Student: What surface does this antibody Fv cover on its target, a YdhG-like domain-containing protein from Bacteroidota?

Target: MHVIKRLNIKELTVIDFIYKQKGKQHELLLLLHNFITGYDNIQASIKYGIPFYSLTKPICYLNPQKKGGVELVFWNAAKMKKSLPILDMKNRKWMAGITYTDISNLDFELLDEIIQESISADPSIGIKKSSK

Starting design: VH: QVQLKQSDAELVKPGASVKISCKASGYNLKFFDSHWVKQKPEQGLDWIGYIKIKYGTTKYNEKFKDKVTLTADKSSSTASMHLNSLTSEDSAVYFCKRELYIFLYWGQGTTLTVSS VL: DILMTQSHKFMSTSVGDRVSITCKASQDVYYGLAWYQQKPGRSPKVLIYSISHRYTGVPDRFTGSGSGTDFTLTISNVQSEDLTDYFCQQSMSYPLTFGVGTKLELK

Predicted structure:
């Protein structure tokens, strides 16, 4: 069950977007949203009509597909050398994603590895390494 | 296929401490939040707090922060709750729950009886 | 803390009837409202999450409704196995809080 505490207006618009979706897309969006926002300091917002997840800059977004399923797309995938071979770039130059069609097919261990690499590719993280 | 097994019922004296464990069998539950809930006879449910198994991050209900310590062992997918300075008010059934939104699994409960 | 109030501790019904159990939050809980069933000696079992979404395996006779602060669990065509305890829970903010429960009894 997702806890809504500390939701600002931007996060509420993401929740509203998710609850407008039906069937398997609703389930996928809700599960992926909860999994992604479980990482420290990630902020959710609607950008370009879809859910975006950011540290200081976007790290990934969720794109429900017209033919079904949800694509999770990583903003800096070109820098994610370990994960990039298993992601689909399609016609994109720097971004790549993975498409889920059913919640039963999620590999949480693999997804965690991909998200960790995406966070590590965020340039803002290197700046904060000087803290005690 | 996923099962949560809690440790056996405990009978303890006032002033003692106790550890209640909750072990998961099955894959990937280390990414789940491990929640703890207290239920006294004929009373409502009290949320105690959670621990994220993989990261050790905790959140406590302020009501329990001086009574309860939550720990986790990610290699065994085990979450544990330590209760200190027991009184008769701590006598209850304690439940663990593993949650990743639409995936919810409950332990069978552990009865704690604090008796002088 | 958000107070969850179930105004009836007990409700009487008959098999085949339609019954509605109410829950009121002390402030807006948005989508963060769930309903649980609990049988004696058993752990709680989620019926409804996010106000109105039925959990996997829950029969169609269970429906959730409401918004803001006022919520209802409706059981149509009550079965004998439904004569047990029901709790609402909010997940809007920590600490997570529960209603005190409503026991559904045979009339």
């Amino acid at each position: 069950m997702h806890v809504i505490k500390r939701l600002n207006i931007k996060e509420l618009t993401v929740i509203d977007f998710i609850y407008k979706q039906k069937g398997k897309q609703h389930e996928l969006l809700l599960l992926l949203h909860n999994f992604i926002t479980g990482y420290d300091n990630i902020q959710a917002s609607i950008k370009y009509g879809i859910p975006f997840y950011s540290l200081t800059k976007p790290i990934c977004y969720l794109n429900p597909q017209k033919k079904g399923g949800v694509e999770l797309v990583f903003w800096n995938a070109a820098k994610m050398k370990k994960s990039l071979p298993i992601l689909d770039m399609k016609n994109r130059k720097w971004m790549a994603g993975i498409t889920y069609t059913d919640i039963s097919n999620l590999d949480f261990e693999l997804l965690d590895e991909i998200i960790q690499e995406s966070i590590s590719a965020d340039p803002s993280i290197g700046i904060k390494k000087s803290s005690k | 296929q996923v099962q949560l097994k809690q440790s056996d019922a405990e009978l303890v004296k006032p002033g003692a401490s106790v550890k209640i464990s909750c072990k998961a069998s099955g894959y990937n539950l280390k990414f789940f939040d491990s929640h703890w809930v207290k239920q006294k006879p004929e009373q409502g449910l009290d949320w105690i707090g959670y621990i994220k198994i993989k990261y050790g991050t905790t959140k406590y209900n302020e009501k329990f922060k001086d009574k309860v310590t939550l720990t986790a062992d990610k290699s065994s997918s085990t979450a544990s709750m330590h209760l200190n300075s027991l009184t008769s008010e701590d006598s209850a059934v304690y439940f663990c729950k593993r949650e990743l939104y639409i995936f919810l699994y409950w332990g069978q409960g552990t009865t704690l009886t604090v008796s002088s | 803390d958000i107070l969850m109030t179930q105004s009836h501790k007990f409700m009487s019904t008959s098999v085949g009837d339609r019954v509605s159990i109410t829950c009121k939050a002390s402030q807006d809980v948005y989508y963060g409202l769930a309903w649980y069933q609990q049988k004696p000696g058993r752990s709680p079992k989620v019926l409804i999450y996010s106000i109105s979404h039925r959990y996997t395996g829950v029969p169609d006779r269970f429906t959730g409704s409401g918004s803001g602060t006022d919520f209802t669990l409706t059981i149509s065509n009550v079965q004998s196995e439904d004569l047990t305890d029901y709790f609402c829970q909010q997940s809007m903010s920590y600490p997570l809080t529960f209603g005190v429960g409503t026991k559904l009894e045979l009339k």

Tutor: A mostly helical face. The heavy-chain loops meet hydrophobic L31, F35 and F108 beside acidic E109 and D112, while the light-chain loops cover the N-terminal stretch, including I15, D16 and Y19. Residues without a heavy-chain or light-chain label are the target's, and numbering is sequential along each chain. All structures and binding effects here are computed, not measured.

Student: Heavy-chain L100 in CDR-H3 rests against L31 and F108. What is expected of L to E at position 100?

Tutor: Binding likely comparable to the parent, our best design so far, which stays. Glutamate hydrogen-bonds to N34, perhaps offsetting the lost hydrophobic contact and the hydrogen bonds that disappear elsewhere.

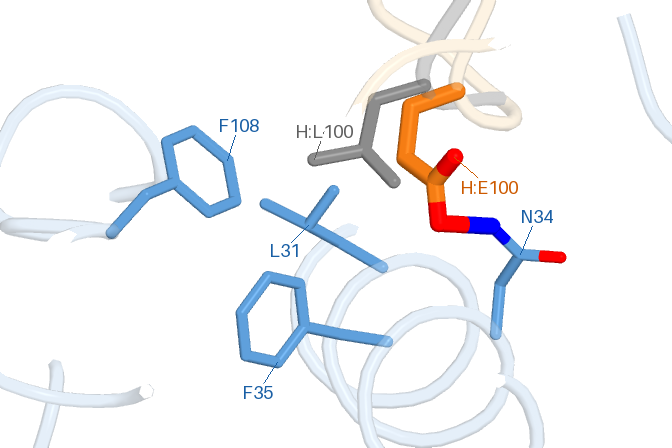
Heavy-chain L to E at position 100, with the old side chain gray, the new one orange and target L31, N34, F35 and F108 blue. Here and below, any dashes link polar atoms that lie close in one sampled model; the text goes by what most predictions agree on, which may be fewer bonds.

Student: Light-chain Y31 in CDR-L1 touches I15 and Y19 and hydrogen-bonds to D16. Imagine Y to L at position 31. How would affinity compare?

Tutor: Predicted affinity is lower, so the parent stays. No reliable binding arrangement emerges; leucine may offer too little flat surface for this patch.

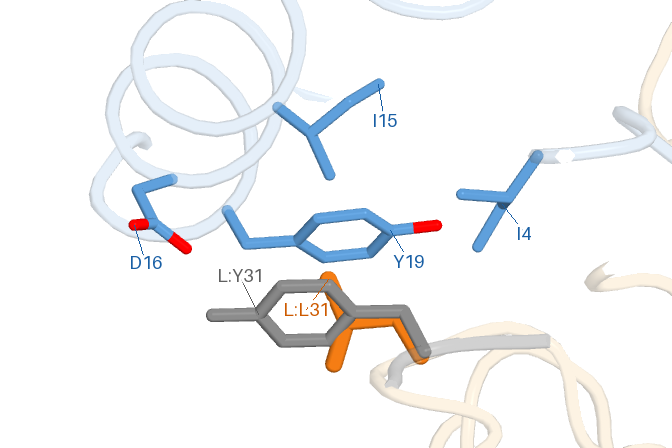
Light-chain Y to L at position 31, laid onto the parent's pose, near target I15, D16 and Y19.

Student: Heavy-chain F31 in CDR-H1 sits among F35, F108, E109 and D112. Before I order F to Y at position 31, does it hurt?

Tutor: Yes, predicted binding suffers. The complex is too uncertain to show contacts, but the added hydroxyl may fit poorly in a snug, partly hydrophobic site.

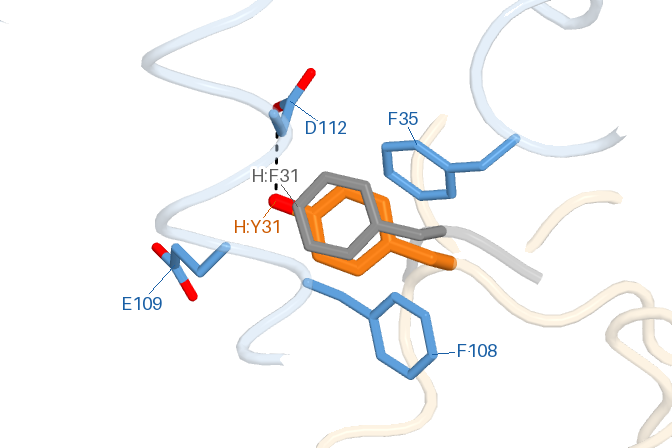
Heavy-chain F to Y at position 31, with target F35, F108, E109 and D112.

Student: Heavy-chain F103 in CDR-H3 contacts L31, I103 and F108. Does F to Y at position 103 gain or lose affinity?

Tutor: Neither, by prediction, so it is not kept. Tyrosine retains L31 and I103, loses F108 and hydrogen-bonds to the I103 backbone, plausibly an even trade.

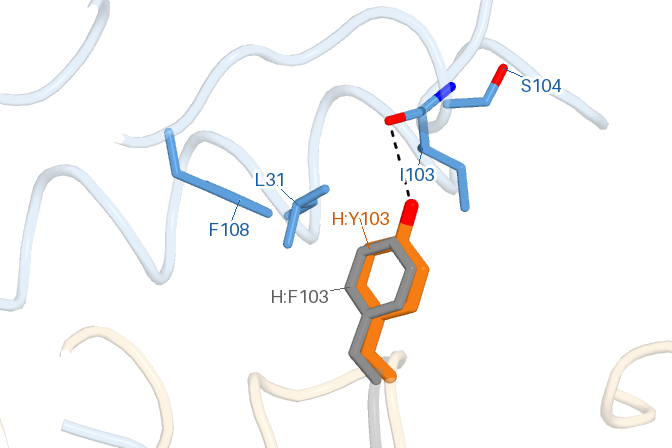
Heavy-chain F to Y at position 103, with target L31, I103 and F108.

Student: Take two heavy-chain mutations together: N to R at position 28, which grazes E109, and L to Y at position 100, against L31 and F108. Is that design at least as good as the parent?

Tutor: No, it is predicted to fall far short, with no dependable placement. Tyrosine might crowd the hydrophobic patch, but either mutation could be responsible.

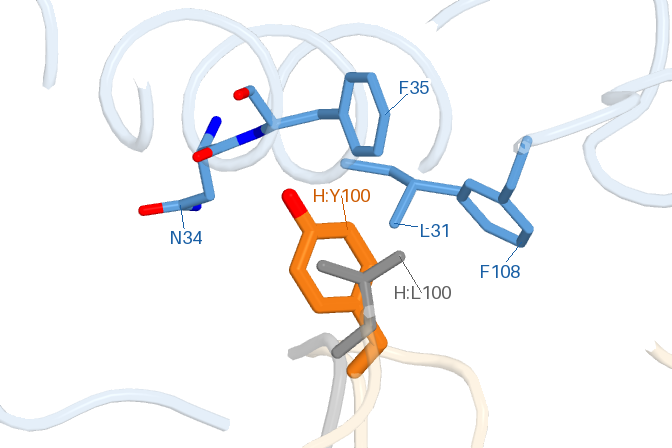
Heavy-chain L to Y at position 100, with target L31, N34, F35 and F108.

Student: Back to heavy-chain F31, beside F35 and F108. What is expected of F to G at position 31?

Tutor: Binding is likely impaired, and the geometry is unresolved. Removing the side chain presumably leaves a gap against those rings and loosens the loop.

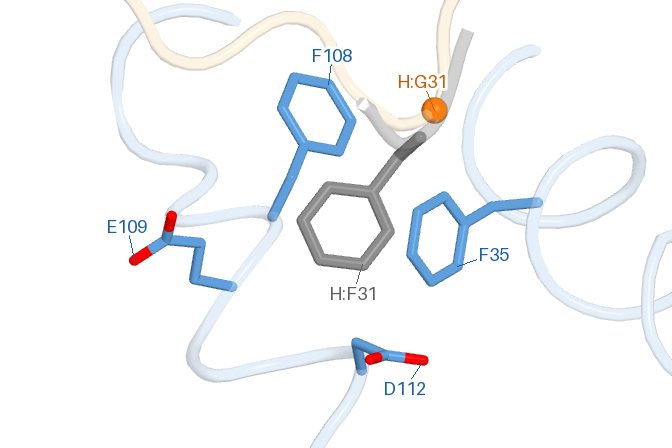
Heavy-chain F to G at position 31, with target F35, F108, E109 and D112.

Student: Suppose light-chain Y31, over I15, D16 and Y19, changes instead from Y to S at position 31. How does affinity compare?

Tutor: It is computed to be lower, without a trustworthy structure. Serine keeps a hydroxyl but is probably too short to cover the patch.

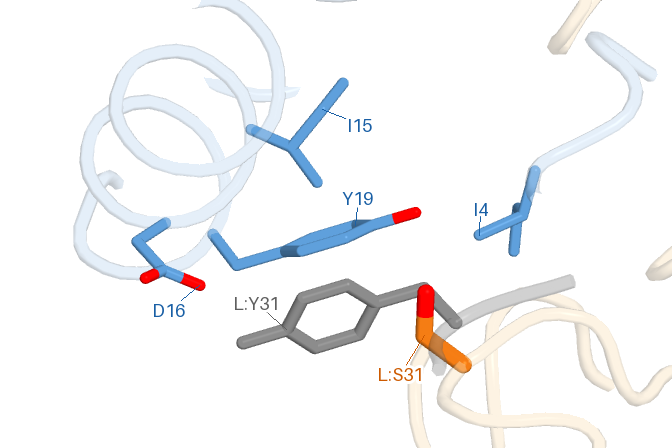
Light-chain Y to S at position 31, with target I15, D16 and Y19.

Student: Light-chain S93 in CDR-L3 lies against K5. Would S to T at position 93 do harm?

Tutor: No, it is predicted to be essentially neutral, and the parent stays. Threonine only brushes V3 and K5, so its extra methyl seems to add little.

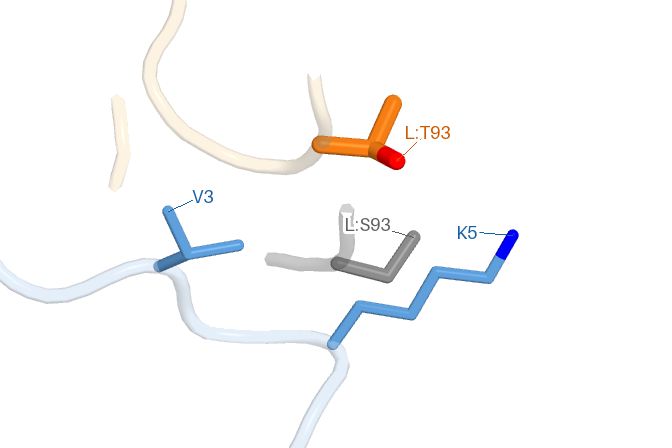
Light-chain S to T at position 93, with target V3 and K5.

Student: At heavy-chain F31, facing F35 and F108, does F to L at position 31 gain or lose?

Tutor: It loses predicted affinity, and its placement is uncertain. Hydrophobicity alone seems insufficient; branched leucine may not match the ring's shape.

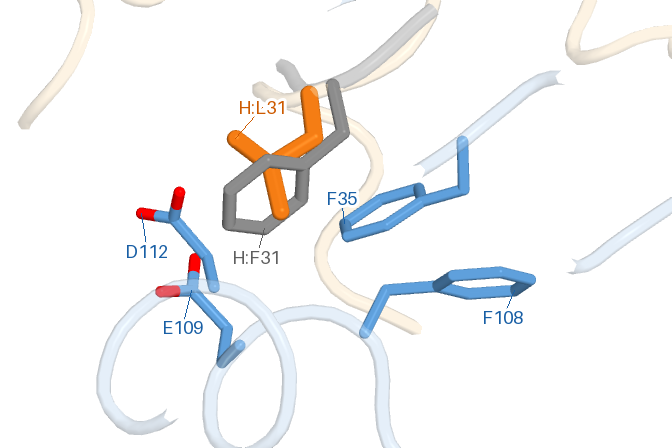
Heavy-chain F to L at position 31, with target F35, F108, E109 and D112.

Student: That heavy-chain ring also touches E109 and D112. Does F to S at position 31 meet the parent's standard?

Tutor: No, it falls short in the prediction, again with no credible arrangement. A small polar group apparently cannot replace the ring, even near those acids.

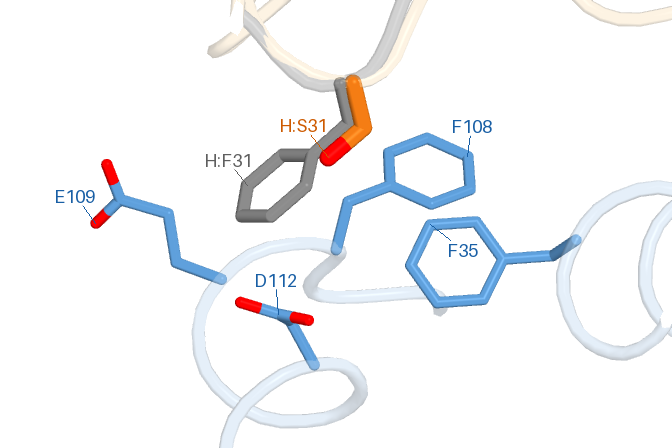
Heavy-chain F to S at position 31, with target F35, F108, E109 and D112.

Student: Heavy-chain Y55 in CDR-H2 skims D112, and light-chain Y94 in CDR-L3 contacts V3. What is expected of heavy-chain Y to F at position 55 with light-chain Y to L at position 94?

Tutor: Binding is likely improved, and this design becomes the parent. Heavy-chain F55 meets Y39, while light-chain L94 keeps V3. The new aromatic contact may help, but neither mutation can be credited alone.

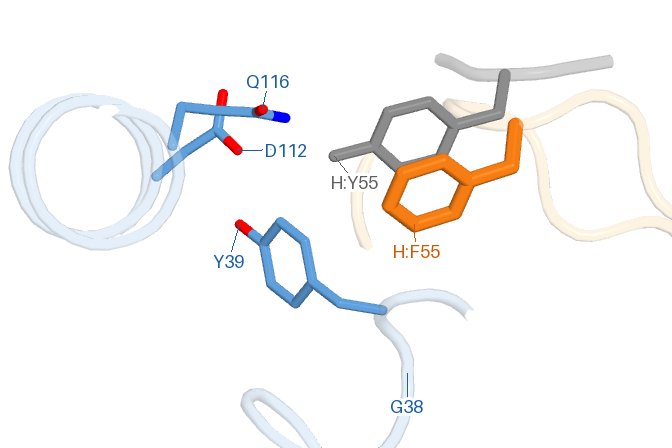
Heavy-chain Y to F at position 55, with target G38, Y39, D112 and Q116.

Student: Heavy-chain K30 in CDR-H1 forms a salt bridge with E109. Picture K to R at position 30. How does it compare?

Tutor: Predicted affinity is roughly unchanged, so lysine stays. Arginine bridges both E109 and D112, while heavy-chain Y101 loses a backbone hydrogen bond to M1. Either positive residue seems adequate.

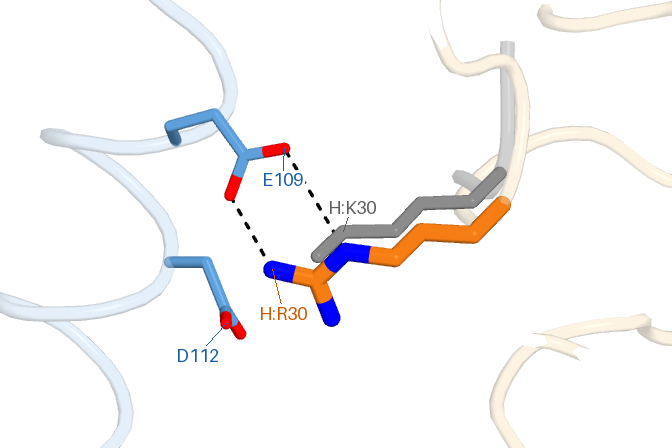
Heavy-chain K to R at position 30, with target E109 and D112.

Student: In this parent, heavy-chain I102 in CDR-H3 touches I103. Does I to P at position 102 hurt?

Tutor: No, it is predicted to help greatly, giving a new parent. Proline settles against L31, the heavy-chain Y101 backbone hydrogen-bonds to N34, and light-chain Y31 lies closer against D16, while contacts with M1 are lost. Proline restricts the backbone and may hold the loop in a shape that suits this helix.

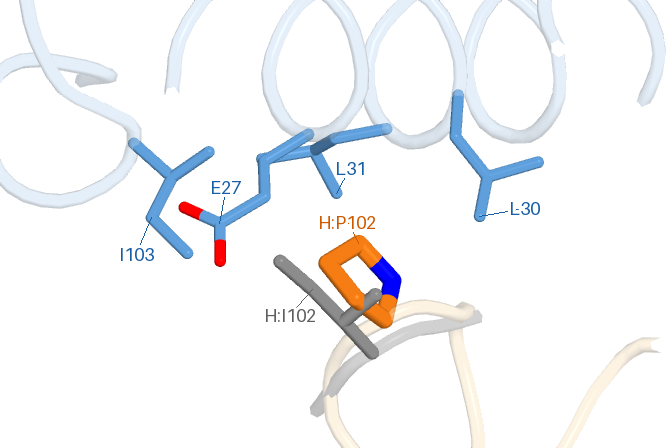
Heavy-chain I to P at position 102, with target E27, L30, L31 and I103.

Student: Light-chain Y30 in CDR-L1 leans on L12. Does Y to V at position 30 gain or lose affinity?

Tutor: Neither, as modelled, and tyrosine stays. Valine makes no consistent target contact, suggesting that the L12 contact contributes little in this parent.

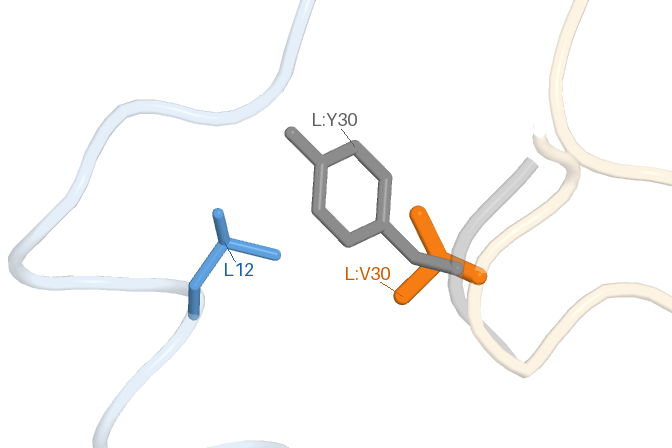
Light-chain Y to V at position 30, with target L12.

Student: Light-chain Y31 now covers I15, D16 and Y19, still hydrogen-bonding to D16. Does Y to W at position 31 clear the parent's bar?

Tutor: Yes, it is predicted to match the parent, which stays. Tryptophan keeps only I15. Since leucine and serine fare worse, albeit in an earlier parent, a large aromatic ring may matter more than the hydrogen bond.

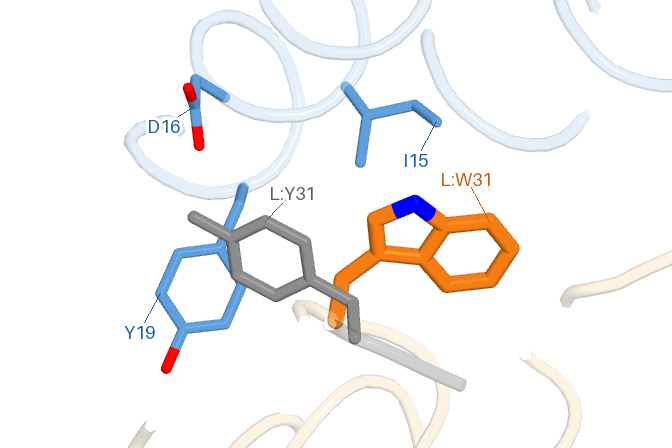
Light-chain Y to W at position 31, with target I15, D16 and Y19.

Student: Heavy-chain Y101 in CDR-H3 touches L30, and its backbone hydrogen-bonds to N34. What is expected of Y to L at position 101?

Tutor: Binding is likely improved, and the mutation is kept. Leucine makes the same contacts, so they do not explain the gain, though the binder shifts on the target.

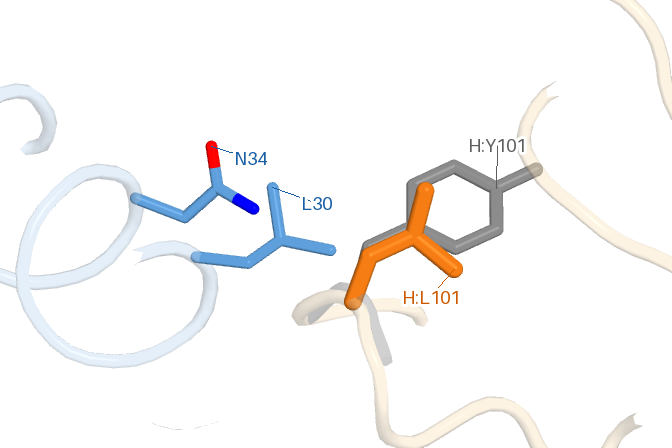
Heavy-chain Y to L at position 101, with target L30 and N34.

Student: Which design is best overall?

Tutor: That one, carrying heavy-chain F55, L101 and P102 and light-chain L94. It has a confidently modelled interface and is predicted to bind far better than the start.

Final design: VH: QVQLKQSDAELVKPGASVKISCKASGYNLKFFDSHWVKQKPEQGLDWIGYIKIKFGTTKYNEKFKDKVTLTADKSSSTASMHLNSLTSEDSAVYFCKRELLPFLYWGQGTTLTVSS VL: DILMTQSHKFMSTSVGDRVSITCKASQDVYYGLAWYQQKPGRSPKVLIYSISHRYTGVPDRFTGSGSGTDFTLTISNVQSEDLTDYFCQQSMSLPLTFGVGTKLELK

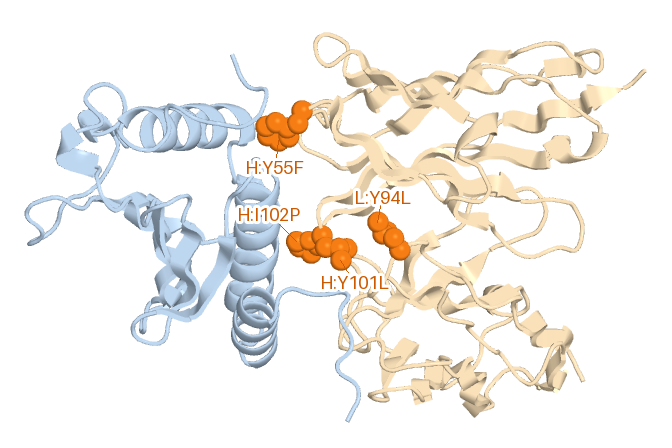
The final complex, with the target pale blue, the binder pale orange and side chains that differ from the start as orange spheres.

Student: So what does this target want from a binder?

Tutor: The predictions favor phenylalanine at heavy-chain 31, against F35 and F108, and a large aromatic at light-chain 31, over I15. Along the helix bearing L30 and L31, they favor proline at heavy-chain 102, the largest gain, and leucine at heavy-chain 101. Heavy-chain L100 and F103 cover L31 and F108, though glutamate and tyrosine, respectively, are tolerated. Lysine or arginine at heavy-chain 30 suits E109, and heavy-chain K54, never varied, pairs with D112. Heavy-chain F55 and light-chain L94 are supported only as a pair.

The predictions argue against tyrosine, leucine, serine or glycine at heavy-chain 31, leucine or serine at light-chain 31, and combining heavy-chain R28 with heavy-chain Y100.